# Tuning a helical minibinder against a glyoxalase

The surface covered here belongs to a glyoxalase from Flavobacteriia. It consists of two helical stretches and an adjoining loop, with hydrophobic side chains lying among polar and acidic ones. A 75-residue minibinder lays two helices across it.

Target sequence: MENVRFRESEKTTIIPTFKKHYIMENRDEYLVALRPDIPSAKVNDTMSADEQFQNRTLRPVAKLQHDLLVEVFRNYIKKHKNVFYGLTAVKRIDYIENAVNRDQKFRNSLKGIIMGMFTITEYLFYISNSSALNKRMMNIVRERLISSIQVFERPTIDL

Starting binder: MSPEEEARRKRLKIAYLMLFDIRHDIIMAIVKVKKAAKKYKGDKELQKIFKKMLKMLAKGFADASKLAKEVAEKI

Folding the sequences together gives this model.
Amino acid sequence: MENVRFRESEKTTIIPTFKKHYIMENRDEYLVALRPDIPSAKVNDTMSADEQFQNRTLRPVAKLQHDLLVEVFRNYIKKHKNVFYGLTAVKRIDYIENAVNRDQKFRNSLKGIIMGMFTITEYLFYISNSSALNKRMMNIVRERLISSIQVFERPTIDL
Amino acid sequence: MSPEEEARRKRLKIAYLMLFDIRHDIIMAIVKVKKAAKKYKGDKELQKIFKKMLKMLAKGFADASKLAKEVAEKI
């Protein structure tokens, strides 16, 4: 019974009143279906396997997770006493680079946010070359946070 | 709301969005300069120029952010 769930985005397409048809092996199909198109992230046969994985999996998953990554970094700022908000733009970029590159707990949480959206096949490929793919993944996440730097402003609502 | 007040608010919203776009471009320029600084790390004269460029870009971002706040407060 607890295997059945629905989300706001699924209400207009599918109303789950039944549940045995939401079998666990469909997880991977739904994860792939959630992913946005990225026109600039083409995949072709001349690319290395790592580059193909980057463009087929890492970039779409990072874009899918964008809003969550933003909120995770807002919480990171808060947990570090809001120092980020007093920094210049150059120092904010340095701050993000340091957090993503050197804070192991934060890196591990970011890694989990991305990997949690992999299919089983994608995960198995990832662990076969995880050092190189982890570097690509963390570069993508870091670039995404830096490009979004303007959304990280002090909260204006303090009731 | 009068037609004049609607036109005023629309103008201010356009200006705010342009300031957002300009600030994003400044962030990308800072990233570009930081990459160049890494590439030419051994050239002390280039490092002096890159530091001046970063200071200029950071000030431009701060000035654009101050103006964006002033515009937003008038909406």

All structures and outcomes below come from computational prediction, and none has been measured. Each variant is built on the current lead, initially the starting binder, and compared with it. Replacements are always in the binder.

## 1. What does Ala58→Arg do?

Ala58, on the binder's second helix, only grazes the target's Val90. The replacement is predicted to impair binding severely. No reliable bound arrangement emerges, perhaps because a long, charged side chain cannot fit beside this hydrophobic residue.

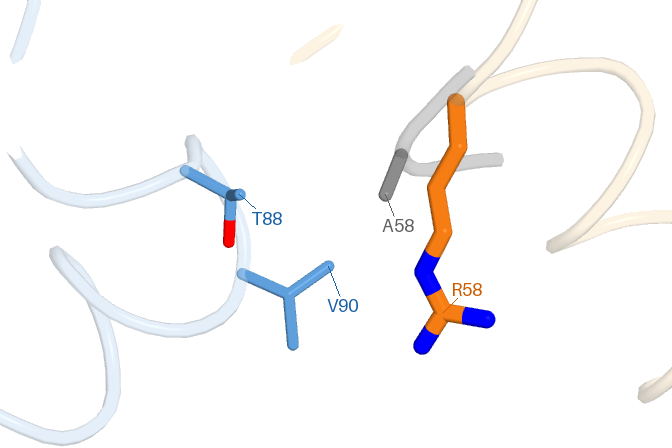
Ala58→Arg near Thr88 and Val90, with the old side chain in gray, the new one in orange and target residues in blue. Dashes in these pictures mark polar contacts in a single prediction; the text follows the consensus of the predictions, so the two can differ.

## 2. How does Leu54→Met + Phe61→Tyr fare?

On the second helix, Leu54 rests against the target's Val90, and Phe61 against its Ala89 and Gln150. The pair ranks about level with the current lead and is not kept. Both new residues preserve those contacts, and Tyr61 adds a hydrogen bond to the target's Glu153. Both replacements may be mild, or their effects may cancel.

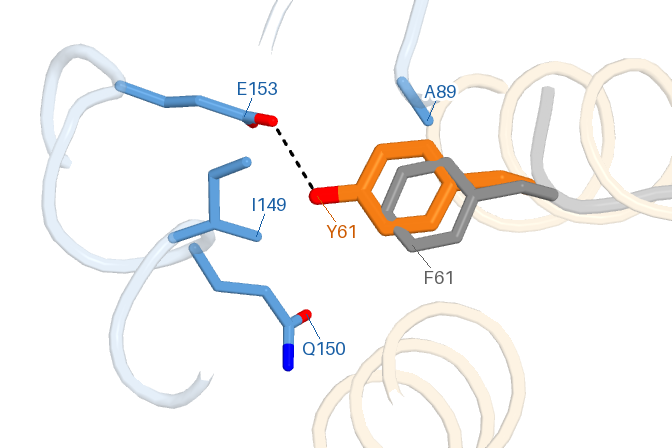
Phe61→Tyr with the target's Ala89, Ile149, Gln150 and Glu153.

## 3. What about Leu54→Ala + Phe61→Leu?

The same two residues, covering the target's Val90, Ala89 and Gln150, now become smaller. The modelled interface deteriorates sharply, and the binder's placement becomes uncertain. Lost hydrophobic packing is a plausible cause, though neither replacement can be singled out.

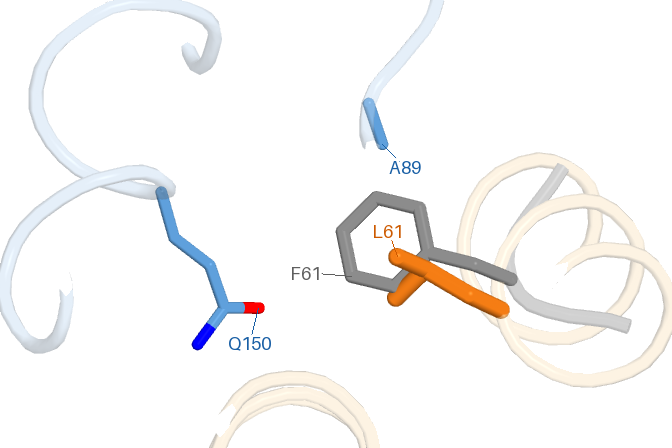
Phe61→Leu beside the target's Ala89 and Gln150.

## 4. What follows from Arg23→Thr?

Arg23, on the first helix, lies against the target's Gln150 and hydrogen-bonds to it. The replacement is predicted to be harmless, but offers no gain and is dropped. Thr23 hardly reaches Gln150, while the binder's Phe20 loses its backbone hydrogen bond to that residue and meets the target's Val151. Arginine's hydrogen bond appears dispensable.

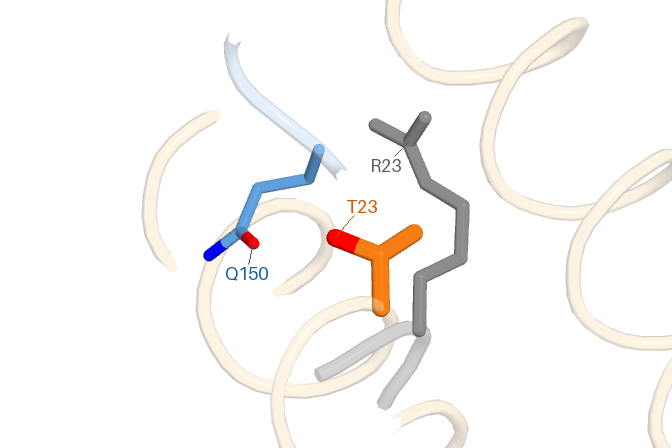
Arg23→Thr next to the target's Gln150.

## 5. Does Met28→Gln make a difference?

Met28, also on the first helix, leans on the target's Ser147. Predicted affinity is essentially unchanged, so the current lead stays. Gln28 hydrogen-bonds to the serine, suggesting that a polar contact serves about as well as packing here.

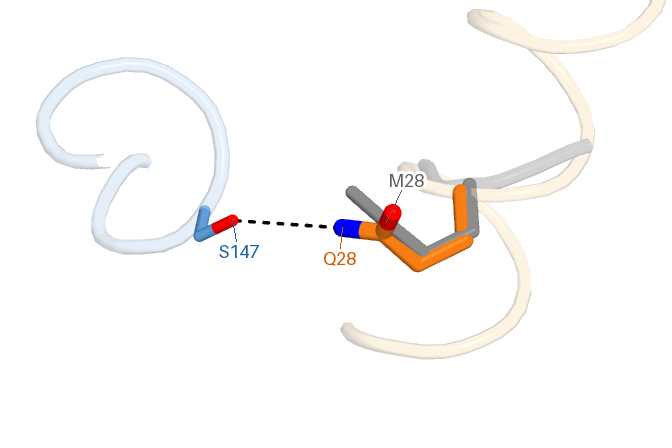
Met28→Gln alongside the target's Ser147.

## 6. Where does His24→Gln + Ile30→Trp lead?

In the first helix, His24 touches the target's Ser147 and hydrogen-bonds to its backbone, while Ile30 sits against its Val90 and Ile93. This variant ranks far worse, and no dependable complex is predicted. Tryptophan may overcrowd the hydrophobic patch, but Gln24 could also contribute.

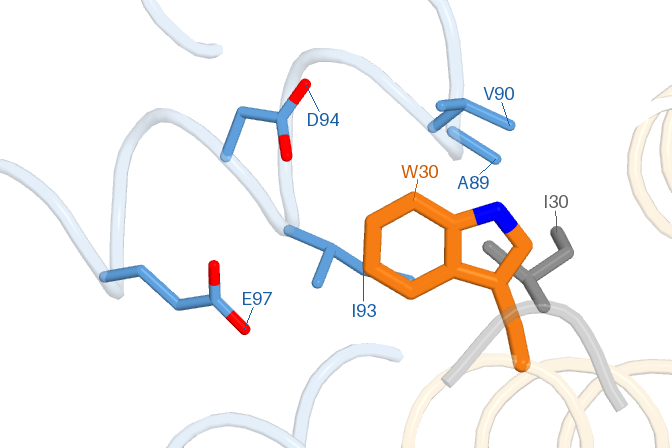
Ile30→Trp with the target's Ala89, Val90, Ile93, Asp94 and Glu97.

## 7. What happens with Val31→Gln?

Val31, on the first helix, lightly brushes the target's Ile93 and Ile146. The replacement is predicted to be harmful. Gln31 does settle against Ile146, and the binder's Tyr16 picks up the target's Leu159, so added contacts are no guarantee of progress. A larger, polar side chain may sit poorly between two isoleucines.

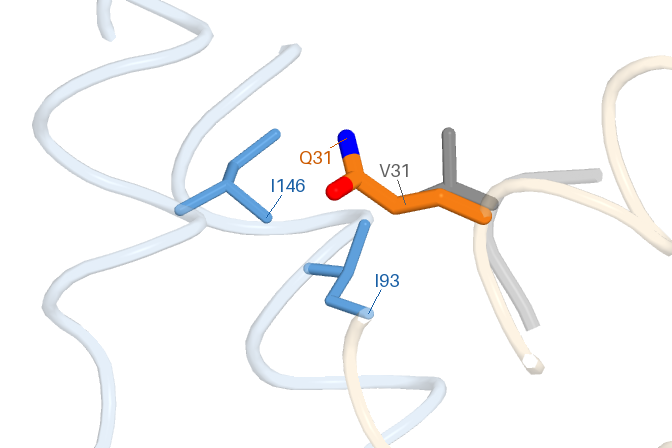
Val31→Gln near the target's Ile93 and Ile146.

## 8. How does His24→Phe compare?

His24 offers both packing and a hydrogen bond at the target's Ser147. The modelled interface is about as good with phenylalanine, which is not adopted. Phe24 keeps the packing without the bond, so a ring against the serine may be enough.

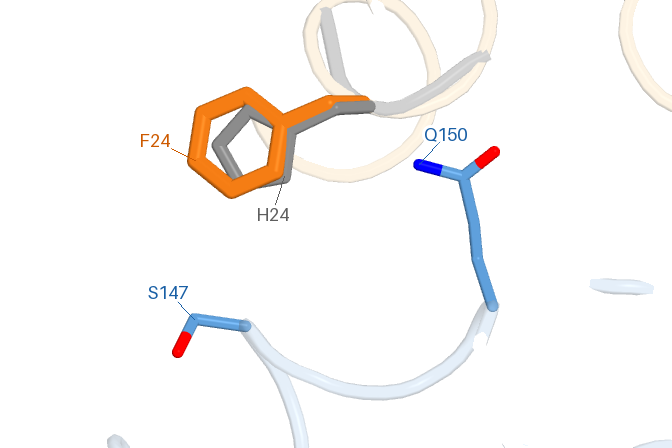
His24→Phe with the target's Ser147 and Gln150.

## 9. What does Phe61→Tyr do alone?

Phe61 contacts the target's Ala89 and Gln150, and this time Leu54 stays in place. The replacement is predicted to improve binding, and the variant becomes the current lead.

Tyr61 touches the same residues, with no hydrogen bond to Glu153 in this model, so the contacts do not explain the gain. Tyrosine's hydroxyl may simply suit the polar surroundings. The comparison with variant 2 suggests that Met54 offset the benefit there.

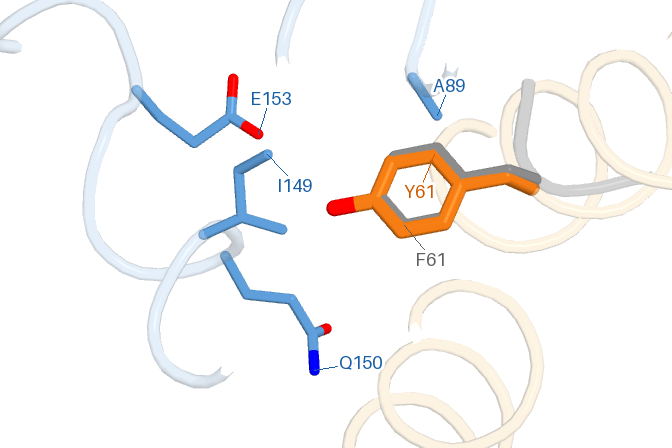
Phe61→Tyr among the target's Ala89, Ile149, Gln150 and Glu153.

## 10. What comes of Phe20→Glu?

Phe20, on the first helix, meets the target's Gln150 through packing and a backbone hydrogen bond. The variant ranks much the same as the current lead and is set aside. Glu20 keeps the backbone bond and adds another hydrogen bond to Gln150, while the binder's Arg23 loses its own. These changes may roughly balance.

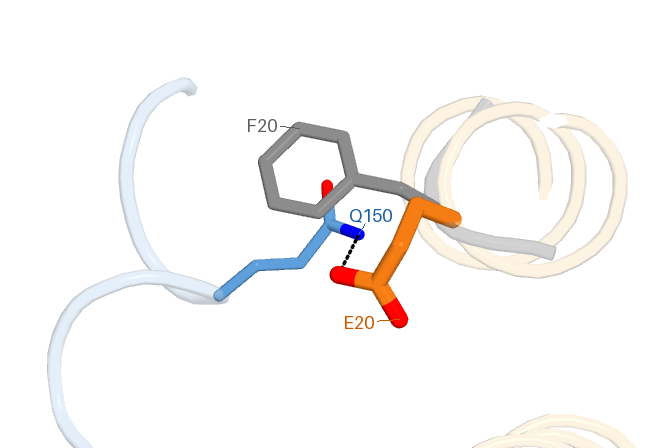
Phe20→Glu beside the target's Gln150.

## 11. And Phe20→Leu + Val31→Ile?

Phe20 lies against the target's Gln150, and Val31 just reaches its Ile93 and Ile146. Predicted affinity is much lower. Leu20 retains only the backbone hydrogen bond, Ile31 presses on Ile146, and the binder's His24 loses both its interactions with the target's Ser147. Extra bulk at position 31 might displace the helix, although Leu20 cannot be excluded.

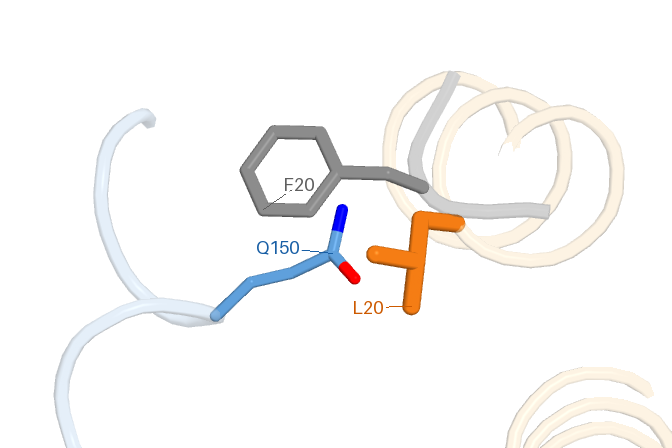
Phe20→Leu near the target's Gln150.

## 12. What is the effect of Phe20→Met + Lys34→Val?

Phe20 contacts the target's Gln150. Further along the first helix, Lys34 lies across the target's Ile93 and forms salt bridges with its Asp94 and Glu97. Together the replacements are predicted to be very harmful, leaving no trustworthy placement for the binder. Valine cannot form salt bridges, which makes it the likelier cause, though this pair does not isolate it.

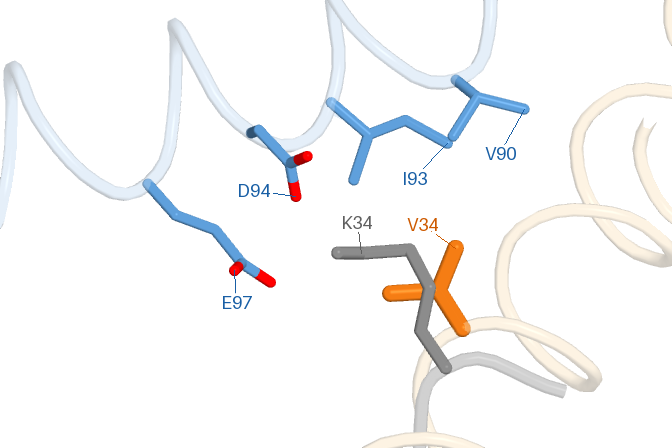
Lys34→Val with the target's Val90, Ile93, Asp94 and Glu97.

## 13. How does Lys34→Tyr turn out?

Lys34 offers its hydrocarbon stem to the target's Ile93 and its charged tip to Asp94 and Glu97. With tyrosine, the modelled interface deteriorates badly. Tyr34 touches Asp94 and hydrogen-bonds to it, but the salt bridges and the Ile93 contact are gone. Both this result and the valine variant fit a need for a long, positively charged side chain.

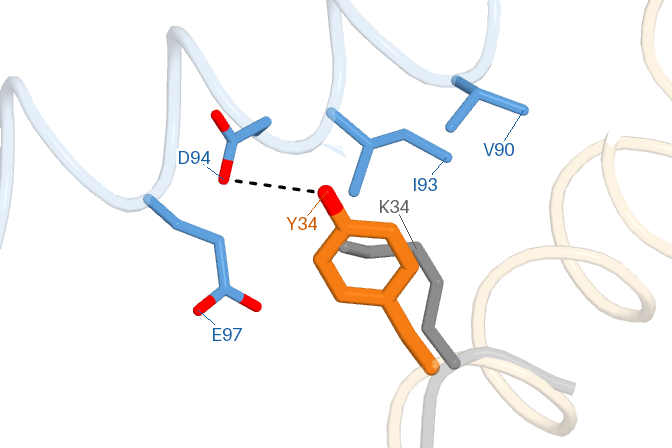
Lys34→Tyr facing the target's Val90, Ile93, Asp94 and Glu97.

## 14. What does Val31→Phe bring?

Val31 makes only glancing contact with the target's Ile93 and Ile146. The phenylalanine variant ranks far worse. Phe31 reaches the target's Glu143 and Ile146, but the binder's Ile27 loses contact with Ile93, and Lys34 loses its salt bridge to Glu97. Every larger residue tried at position 31, polar or hydrophobic, appears in a poorer variant, which suggests limited room.

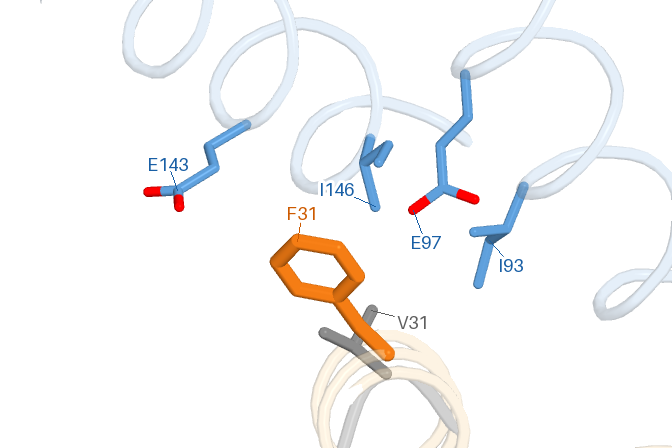
Val31→Phe with the target's Ile93, Glu97, Glu143 and Ile146.

## 15. What happens with Arg23→Met + Lys32→Ala?

Arg23 touches and hydrogen-bonds to the target's Gln150, whereas Lys32, on the same helix, has no consistent target contact. The pair is predicted to be helpful and becomes the current lead.

Met23 lies against the target's Glu153, and Ala32 stays clear of the target. The binder's Phe20 also gains contact with Glu153, Tyr61 hydrogen-bonds to it, and His24 meets Gln150. Meanwhile, Phe20's backbone hydrogen bond, Ile27's contact with Ile93 and Lys34's salt bridge to Glu97 disappear.

A closer fit around Glu153 may outweigh those losses, and alanine may stabilize the helix. Neither replacement is tested alone, so the credit cannot be divided.

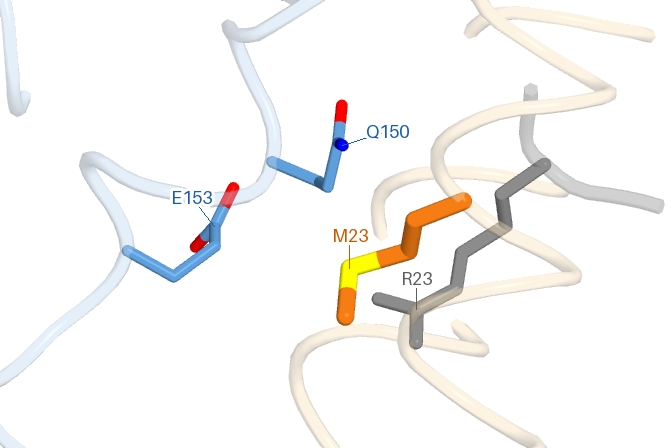
Arg23→Met near the target's Gln150 and Glu153.

## 16. What does Phe20→Met do alone?

Phe20 now rests against the target's Gln150 and Glu153. Predicted affinity hardly moves, and the current lead is retained. Met20 touches only Gln150, the binder's Met23 gains contact there too, and Tyr61 loses its packing against Glu153. This tolerance points further toward Val34 as the problem in variant 12, although the background differs.

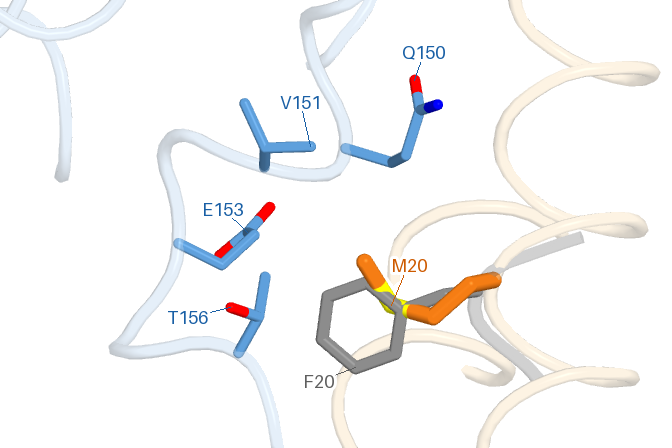
Phe20→Met with the target's Gln150, Val151, Glu153 and Thr156.

## What does this target want from a binder?

The best design carries Arg23→Met + Lys32→Ala + Phe61→Tyr. It ranks better than the starting binder, and its interface is predicted with confidence.

Final binder: MSPEEEARRKRLKIAYLMLFDIMHDIIMAIVAVKKAAKKYKGDKELQKIFKKMLKMLAKGYADASKLAKEVAEKI

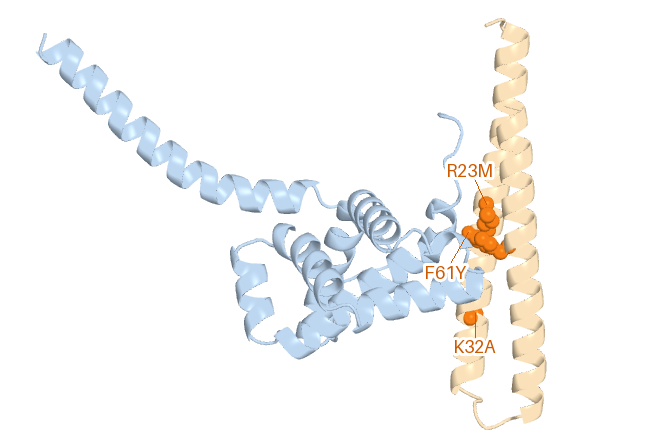
The final complex, with the target in pale blue, the binder in pale orange and the side chains that differ from the start as orange spheres.

The predictions favor hydrophobic cover for the target's helices: binder Ile30 and Leu54 against Val90, Ile30 against Ile93, and Ile27 against Ile146 and Ile149. They also favor the long, positive Lys34, which spans Ile93 and pairs with Asp94.

Toward the loop, the preferred residues are Tyr61, which touches the target's Ala89 and hydrogen-bonds to Glu153, and Met23, introduced together with Ala32. The binder's Lys13, Leu17, Ser65 and Lys69 add loop contacts whose importance is untested. Positions 20, 24 and 28 accept some substitutions without predicted gain.

The models argue against enlarging the binder's Val31, putting arginine at position 58 or removing the charge at 34. Shrinking 54 and 61 together also fares badly, as does combining Gln24 with Trp30. On this surface, a small residue that only grazes the target may already be the size that fits.